A minibinder for an SCP2 domain-containing protein, step by step

The starting design was a 92-residue minibinder whose two helices lay against a largely hydrophobic surface of an SCP2 domain-containing protein from Methylococcaceae. All structures and all gains, losses and ties described here were computed, not measured.

Target sequence: MSIKTGIVRLAIKWTPKALILWVGNIALRGIANLSDFQLDLDNRRVYVRTLLNGEVEPIELTLEDFALIQEGDSYKAILNKAESNKPWLNNIMARVTGKAIPVPDVPQLKPHMAMVADLLKART

Starting design: QEEEEEEEDEEELKEEVKEFKEIFKDKLTIIATILIVFFGVLMKIFGKEFGIDEEAIKKFVEELFEALEKEMEKIIEAMEKALEELLEEEKQ

The predicted pose of the binder on its target:
Amino acid sequence: MSIKTGIVRLAIKWTPKALILWVGNIALRGIANLSDFQLDLDNRRVYVRTLLNGEVEPIELTLEDFALIQEGDSYKAILNKAESNKPWLNNIMARVTGKAIPVPDVPQLKPHMAMVADLLKART
Amino acid sequence: QEEEEEEEDEEELKEEVKEFKEIFKDKLTIIATILIVFFGVLMKIFGKEFGIDEEAIKKFVEELFEALEKEMEKIIEAMEKALEELLEEEKQ
């Protein structure tokens, strides 16, 4: 782990939840409202709580061991466990746990992917 | 002499604010990138199940990144103005 990555890791740990929710709600604009988002880099755990527009029960999703893997010029994501309060979502996520999922290849992300992958590096 | 010390203190503070601003901008950019990767991966997963076009996924990620960059610049500017106002109040 580089020194710069270590400093950024500490800074992200102190980022206010409100900022993270604001970013997530831009992604879900028109579709849903994100009421909780927890990013735990030390444990590589992600928790999301969102309410689809027109619905009354929030969807909850927890990802365990969310990590990035570099394969040549590209990056892929892997996760070992996913859990949701919605059975249909559990079924979808079960089909992809343990598999490498291509990260969208977008030029705007390229300059930042090495740092992000280092922060989300798979253990073992 | 006393003016020179005050100018040096002010210059030091401006440099600390500049360093904080750069660190904060880098922090926001990395957080935004992680979130975009997360949502991009989710769209890849759901696209496989619901037939979402790959180009639509790329466009979504591009638009999300551009929107976040614009909003991050607004946050940084607001923070900078708030710090400048706080420093002026302490001088009074």

The binder's first helix made most of the contacts, reaching the target's strands with Ile34, Val37, Phe38 and Val41. Its second helix ran past the target's Pro104 to His112 stretch and on to target Trp22 and Val23. Each step below modified the best design so far, called the reference, and was compared with it.

The first step changed binder methionine 79 to leucine, at a second-helix position with no lasting target contact. By the model's reckoning, the variant bound as well as the reference. Leucine found no steady partner either, which probably explains the tie, and methionine stayed.

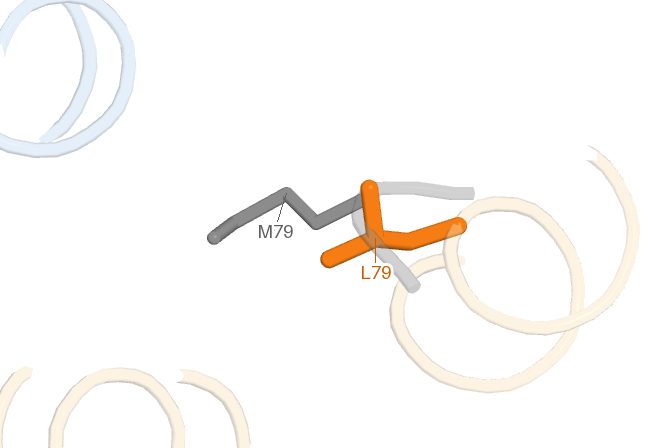
Methionine 79 to leucine, with the old side chain gray and the new one orange; target residues, blue in other close-ups, are too distant to be drawn. Throughout, dashed lines are the polar contacts of just the one model drawn; the text goes by what most predictions agree on, which may be fewer bonds.

Next came lysine 44 to tyrosine with glutamate 71 to asparagine. The lysine had rested on target Pro104 and the glutamate on target Trp22. With both in place, predicted binding was weaker than for the reference. The complex could not be modelled with confidence, so contacts offered no explanation.

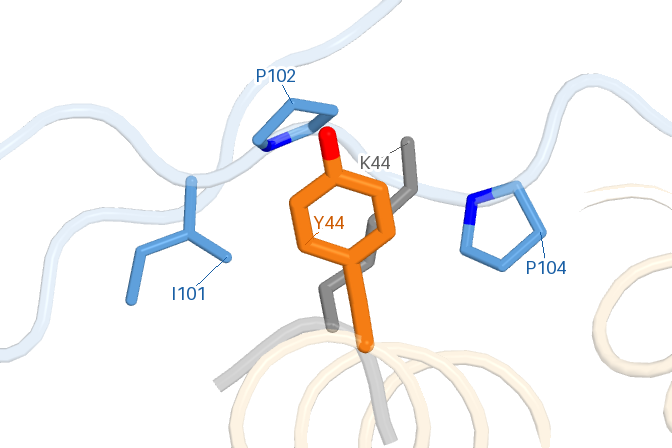
Lysine 44 to tyrosine, with target Ile101, Pro102 and Pro104.

Phenylalanine 38 to alanine altered a first-helix residue that sat against Phe37, Val46 and Leu63 on the target's strands. With alanine in place, computed binding fell. No reliable arrangement emerged, but a methyl group presumably could not cover the hydrophobic surface that the ring had.

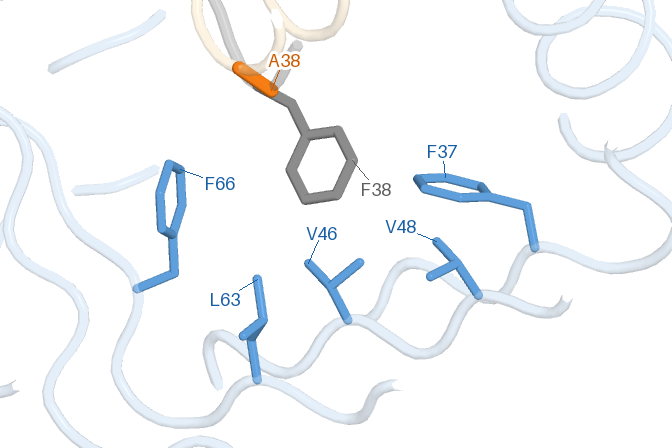
Phenylalanine 38 to alanine, with target Phe37, Val46, Val48, Leu63 and Phe66.

Leucine 28 to serine was paired with glutamate 71 to valine, replacing residues that touched target Leu19 and Trp22, respectively. Relative to the reference, predicted binding deteriorated. Valine reached target Leu19, Trp22 and Val23, while serine only grazed Leu19. Lost hydrophobic packing at position 28 may have outweighed anything valine added, though neither was tested alone.

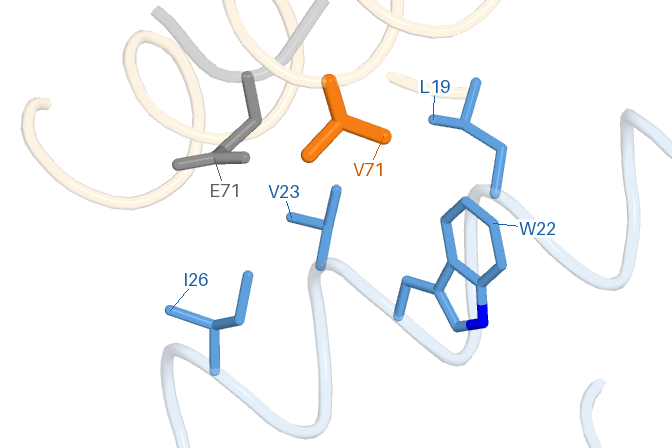
Glutamate 71 to valine, with target Leu19, Trp22, Val23 and Ile26.

Leucine 68 to phenylalanine changed a second-helix residue lying against target Val23. Against the reference, it likely won on modelled binding. The ring kept Val23 and added Leu19, one turn away on the same target helix, suggesting that it covered this nonpolar face more fully. The variant became the reference.

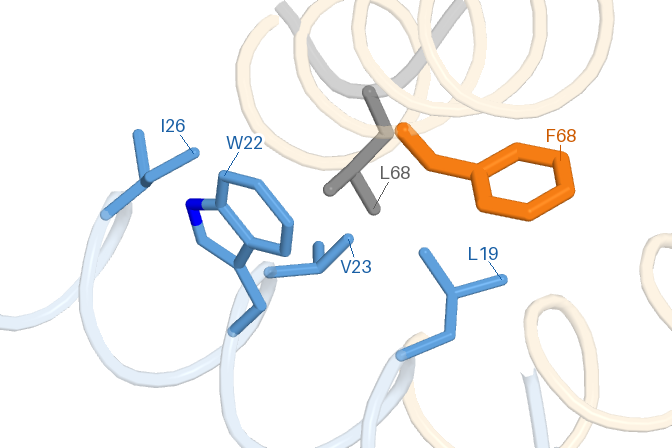
Leucine 68 to phenylalanine, with target Leu19, Trp22, Val23 and Ile26.

Farther along the second helix, isoleucine 75 to histidine replaced a residue touching target Trp14 and Leu19. The variant was predicted to bind about as well as the reference. Histidine kept only Trp14, and binder Phe38 lost target Phe37. Contact between the histidine and tryptophan rings may have compensated, but the substitution was not kept.

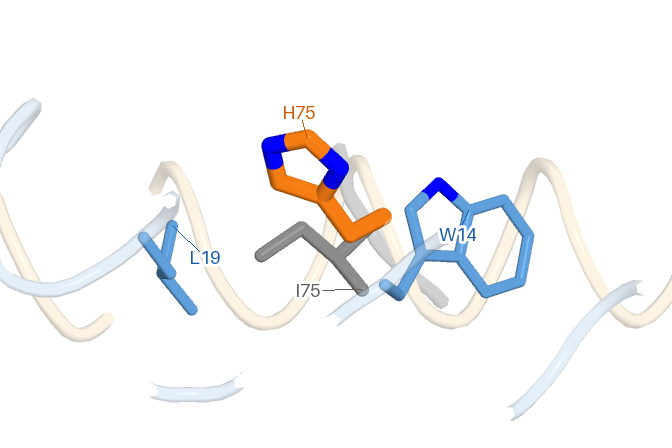
Isoleucine 75 to histidine, with target Trp14 and Leu19.

Isoleucine 31 to glutamine came with lysine 44 to glutamate. In the reference, the isoleucine met target Pro16 and Ile20, and the lysine met target Pro102 and Pro104. The model rated this variant level with the reference, which stood. Glutamine held only Ile20, while glutamate retained both loop prolines, perhaps because its carbon stem can lie against them much as lysine's does.

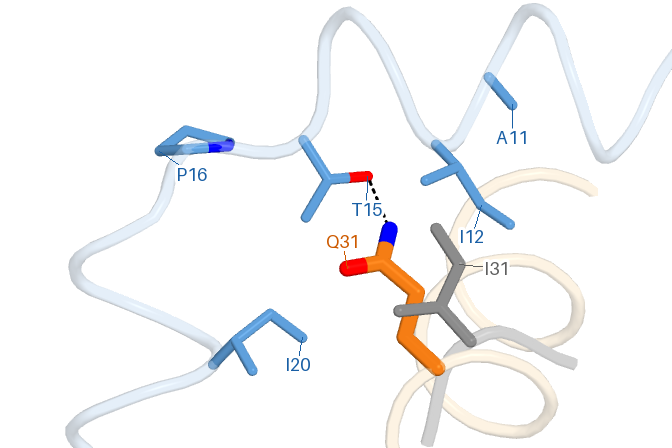
Isoleucine 31 to glutamine, with target Ala11, Ile12, Thr15, Pro16 and Ile20.

The next step combined lysine 44 to phenylalanine, beside those same prolines, with glutamate 49 to glutamine. The glutamate had touched target Ile92 and formed a salt bridge with target Arg95. With this pair, binding was expected to be weaker than the reference's. Phenylalanine touched only Pro102, and glutamine kept Ile92 but offered Arg95 a hydrogen bond instead of a charge pair. Either change could account for the decline.

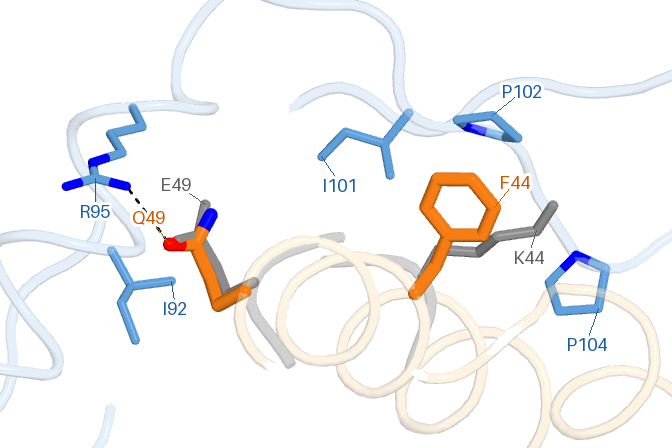
Glutamate 49 to glutamine and lysine 44 to phenylalanine, with target Ile92, Arg95, Ile101, Pro102 and Pro104.

Phenylalanine 65 to glutamine was tried with glutamate 71 to leucine. The ring had lain across target Gln108, Leu109 and His112, and the glutamate against target Trp22 and Ile26. With these in place, predicted binding fell sharply. Glutamine retained only Gln108, while leucine met target Leu19 and Trp22. Losing the ring's broad cover was a plausible cause, although the leucine may have contributed.

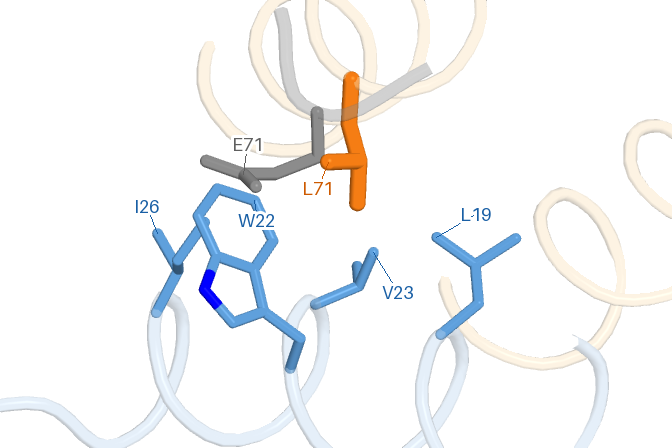
Glutamate 71 to leucine, with target Leu19, Trp22, Val23 and Ile26.

Isoleucine 36 to threonine was then joined by glutamate 71 to alanine. The isoleucine had touched target Leu109, and the glutamate target Trp22 and Ile26. Relative to the reference, computed binding improved. Threonine kept Leu109, alanine sat against target Val23 and Ile26, and binder Phe24 and Ile31 both gained target Leu19. A small, helix-favoring alanine may have let the helices settle together, but its share could not be separated from threonine's. Both were carried forward.

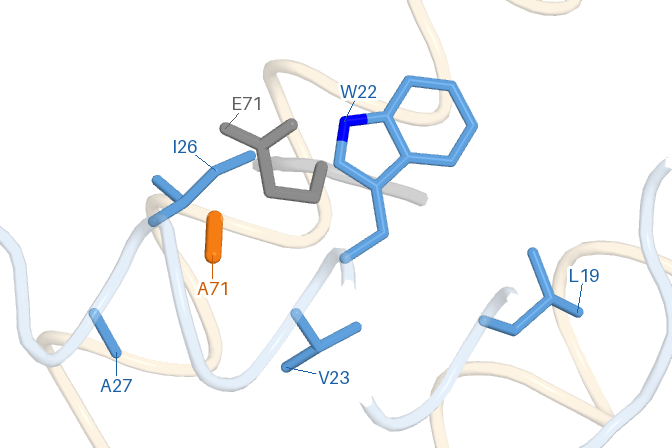
Glutamate 71 to alanine, with target Leu19, Trp22, Val23, Ile26 and Ala27.

Phenylalanine 24 to arginine replaced a first-helix ring resting on target Trp14 and Leu19. In the model, it likely lost to the reference by a wide margin. Arginine made no stable contact, the binder shifted, and its hold on target Ile3, Lys4 and Ile7 loosened. A charged side chain probably suited this hydrophobic patch poorly.

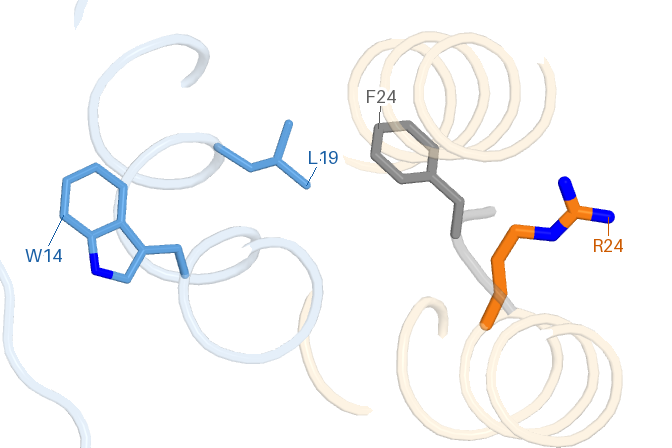
Phenylalanine 24 to arginine, with target Trp14 and Leu19.

Isoleucine 75 to phenylalanine accompanied leucine 86 to isoleucine. Binder Ile75 now lay on target Trp22, Val23 and Ile26, and binder Leu86 on target Ile3 and Gly6. The variant was predicted to bind far less avidly than the reference. The new ring met target Leu19 and Trp22, while position 86 lost steady contact. Both substitutions were hydrophobic, so shape at one or both sites was the likely problem.

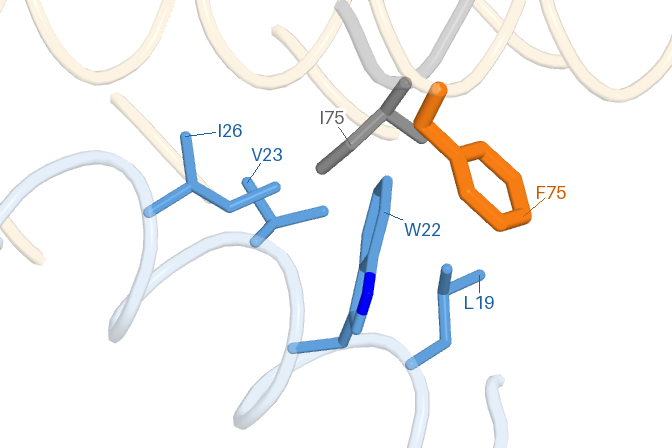
Isoleucine 75 to phenylalanine, with target Leu19, Trp22, Val23 and Ile26.

Isoleucine 34 to asparagine and isoleucine 45 to valine followed. The first isoleucine had contacted target Leu39 and Val116, the second target Met93, Val96 and Ile101. By the model's reckoning, this was a much weaker binder than the reference. Asparagine kept only Leu39, valine kept only Val96, and the binder moved on the target. Added polarity at one hydrophobic site and reduced bulk at the other may both have hurt.

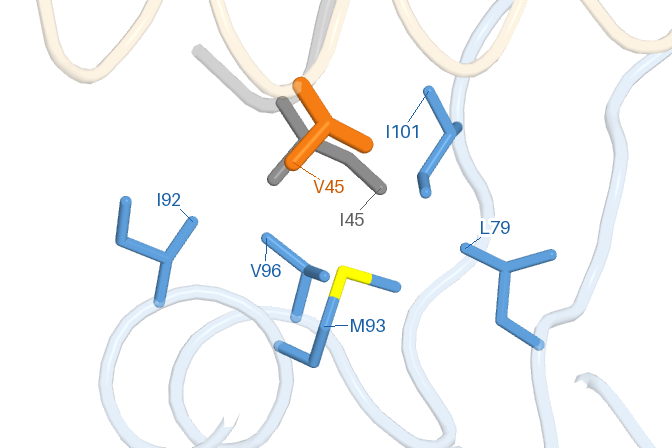
Isoleucine 45 to valine, with target Leu79, Ile92, Met93, Val96 and Ile101.

Glutamate 16 to phenylalanine changed a first-helix residue that formed a salt bridge with target Lys4. With phenylalanine there, modelled binding was weaker than for the reference. The ring merely brushed target Ile7, and binder Phe20 lost its own contact with that residue. A charge pair had apparently been exchanged for very little packing.

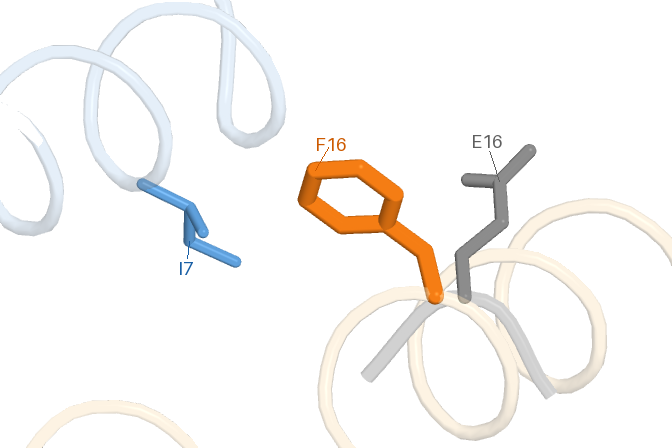
Glutamate 16 to phenylalanine, with target Ile7 and the old binder overlaid on the new pose.

Lysine 44 to glutamate returned, now with glutamate 63 to arginine. The lysine had touched target Pro102 and Pro104, while binder Glu63 had no steady target partner. With both in place, predicted binding rose, and the pair entered the reference. Binder Glu44 lay against target Ile101 and Pro102, the arginine made no lasting target contact, and binder Phe46 gained target Trp88. These small changes did not clearly explain the gain, and neither substitution could be credited alone.

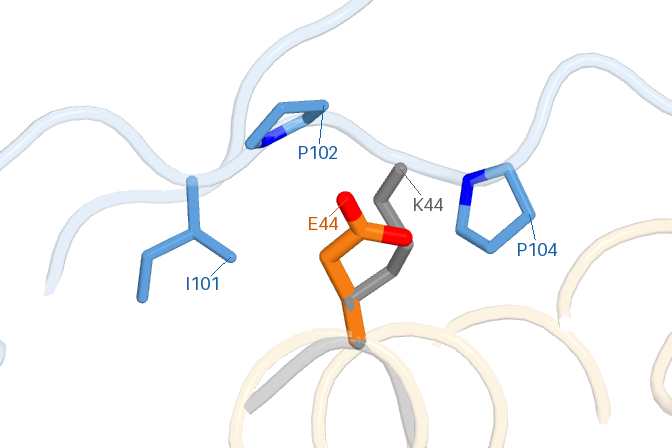
Lysine 44 to glutamate, with target Ile101, Pro102 and Pro104.

Isoleucine 45 to tryptophan enlarged the residue lying among target Met93, Val96 and Ile101. Compared with the reference, computed binding deteriorated. Tryptophan added target Ile92 and Arg95 but gave up Met93, while binder Leu42 and Phe46 lost target Leu61 and Trp88, respectively. The bulky ring seemed to spread across the surface at its neighbors' expense.

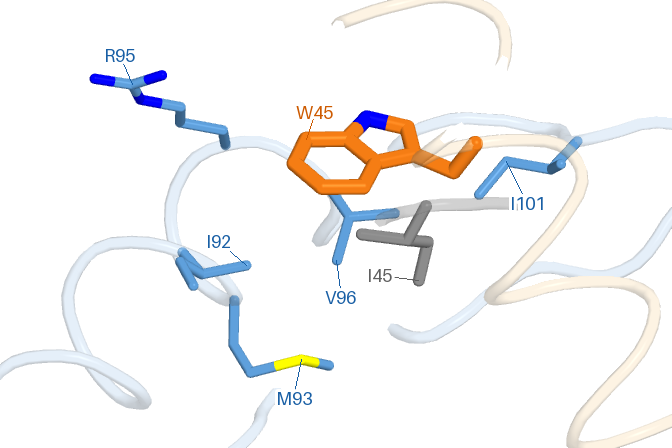
Isoleucine 45 to tryptophan, with target Ile92, Met93, Arg95, Val96 and Ile101.

Phenylalanine 46 to leucine altered the adjacent residue, which touched target Trp88, Leu89 and Ile92. Against the reference, it likely tied on predicted binding. Leucine held only Ile92, suggesting that the ring's wider reach was dispensable. The reference kept phenylalanine.

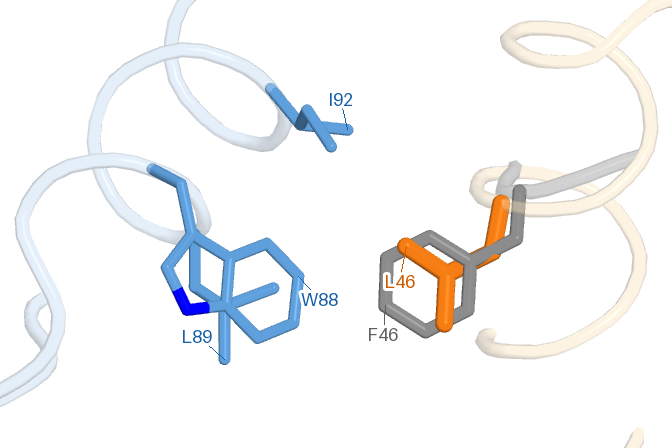
Phenylalanine 46 to leucine, with target Trp88, Leu89 and Ile92.

Phenylalanine 38 to isoleucine was combined with glutamate 90 to leucine. The ring had covered target Phe37, Val46, Val48 and Leu63, and the glutamate had touched target Ile3. The variant was expected to bind far less avidly than the reference. Isoleucine reached only target Val46 and Phe66, while leucine kept Ile3. Given the earlier alanine result, losing the ring was the likelier cause, though this step did not isolate it.

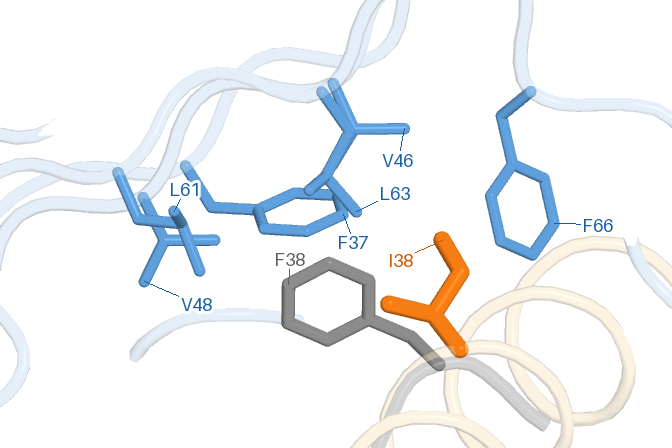
Phenylalanine 38 to isoleucine, with target Phe37, Val46, Val48, Leu61, Leu63 and Phe66.

Phenylalanine 20 to leucine came with phenylalanine 24 to leucine. The first ring had met target Ile7, Ala11 and Trp14, the second target Trp14 and Leu19. The model judged the variant a much weaker binder than the reference. Binder Leu24 kept both partners, but binder Leu20 only skimmed Ile7. That pointed toward lost packing at position 20, without ruling out a cost at 24.

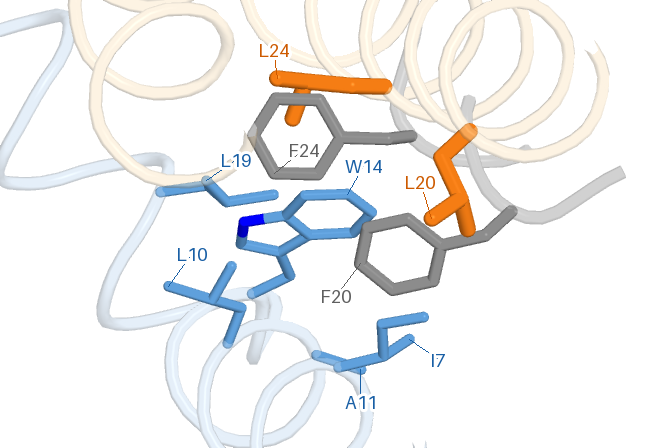
Phenylalanines 20 and 24 to leucine, with target Ile7, Leu10, Ala11, Trp14 and Leu19.

The best design overall carried isoleucine 36 to threonine, lysine 44 to glutamate, glutamate 63 to arginine, leucine 68 to phenylalanine and glutamate 71 to alanine. It was predicted to bind far better than the starting design, with a confidently modelled interface.

Final design: QEEEEEEEDEEELKEEVKEFKEIFKDKLTIIATILTVFFGVLMEIFGKEFGIDEEAIKKFVERLFEAFEKAMEKIIEAMEKALEELLEEEKQ

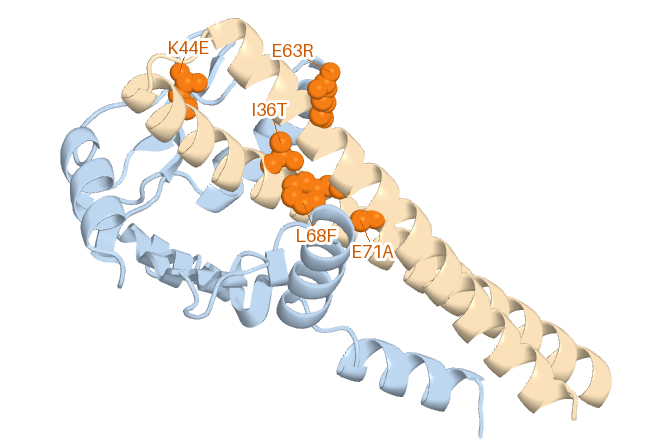
The final complex, with the target pale blue, the binder pale orange and side chains that differ from the start as orange spheres.

For this target, the predictions favored a long hydrophobic face with closely fitted side chains. They favored phenylalanine at binder position 38 against the strands, at 24 beside target Trp14, and at 68 against the helix bearing target Val23. Paired substitutions also supported keeping binder Phe20, Phe65, Leu28, Ile34, Ile75 and Leu86, with less certainty about each. Position 45 did best with isoleucine, whereas 46 tolerated leucine.

Around that face, the predictions favored binder Glu16 opposite target Lys4 and probably binder Glu49 opposite target Arg95. Binder Thr36 with Ala71, and Glu44 with Arg63, were favored as pairs. They argued against shrinking the main aromatic anchors, placing charge at 24, forcing a large ring into 45 or giving up the salt bridges.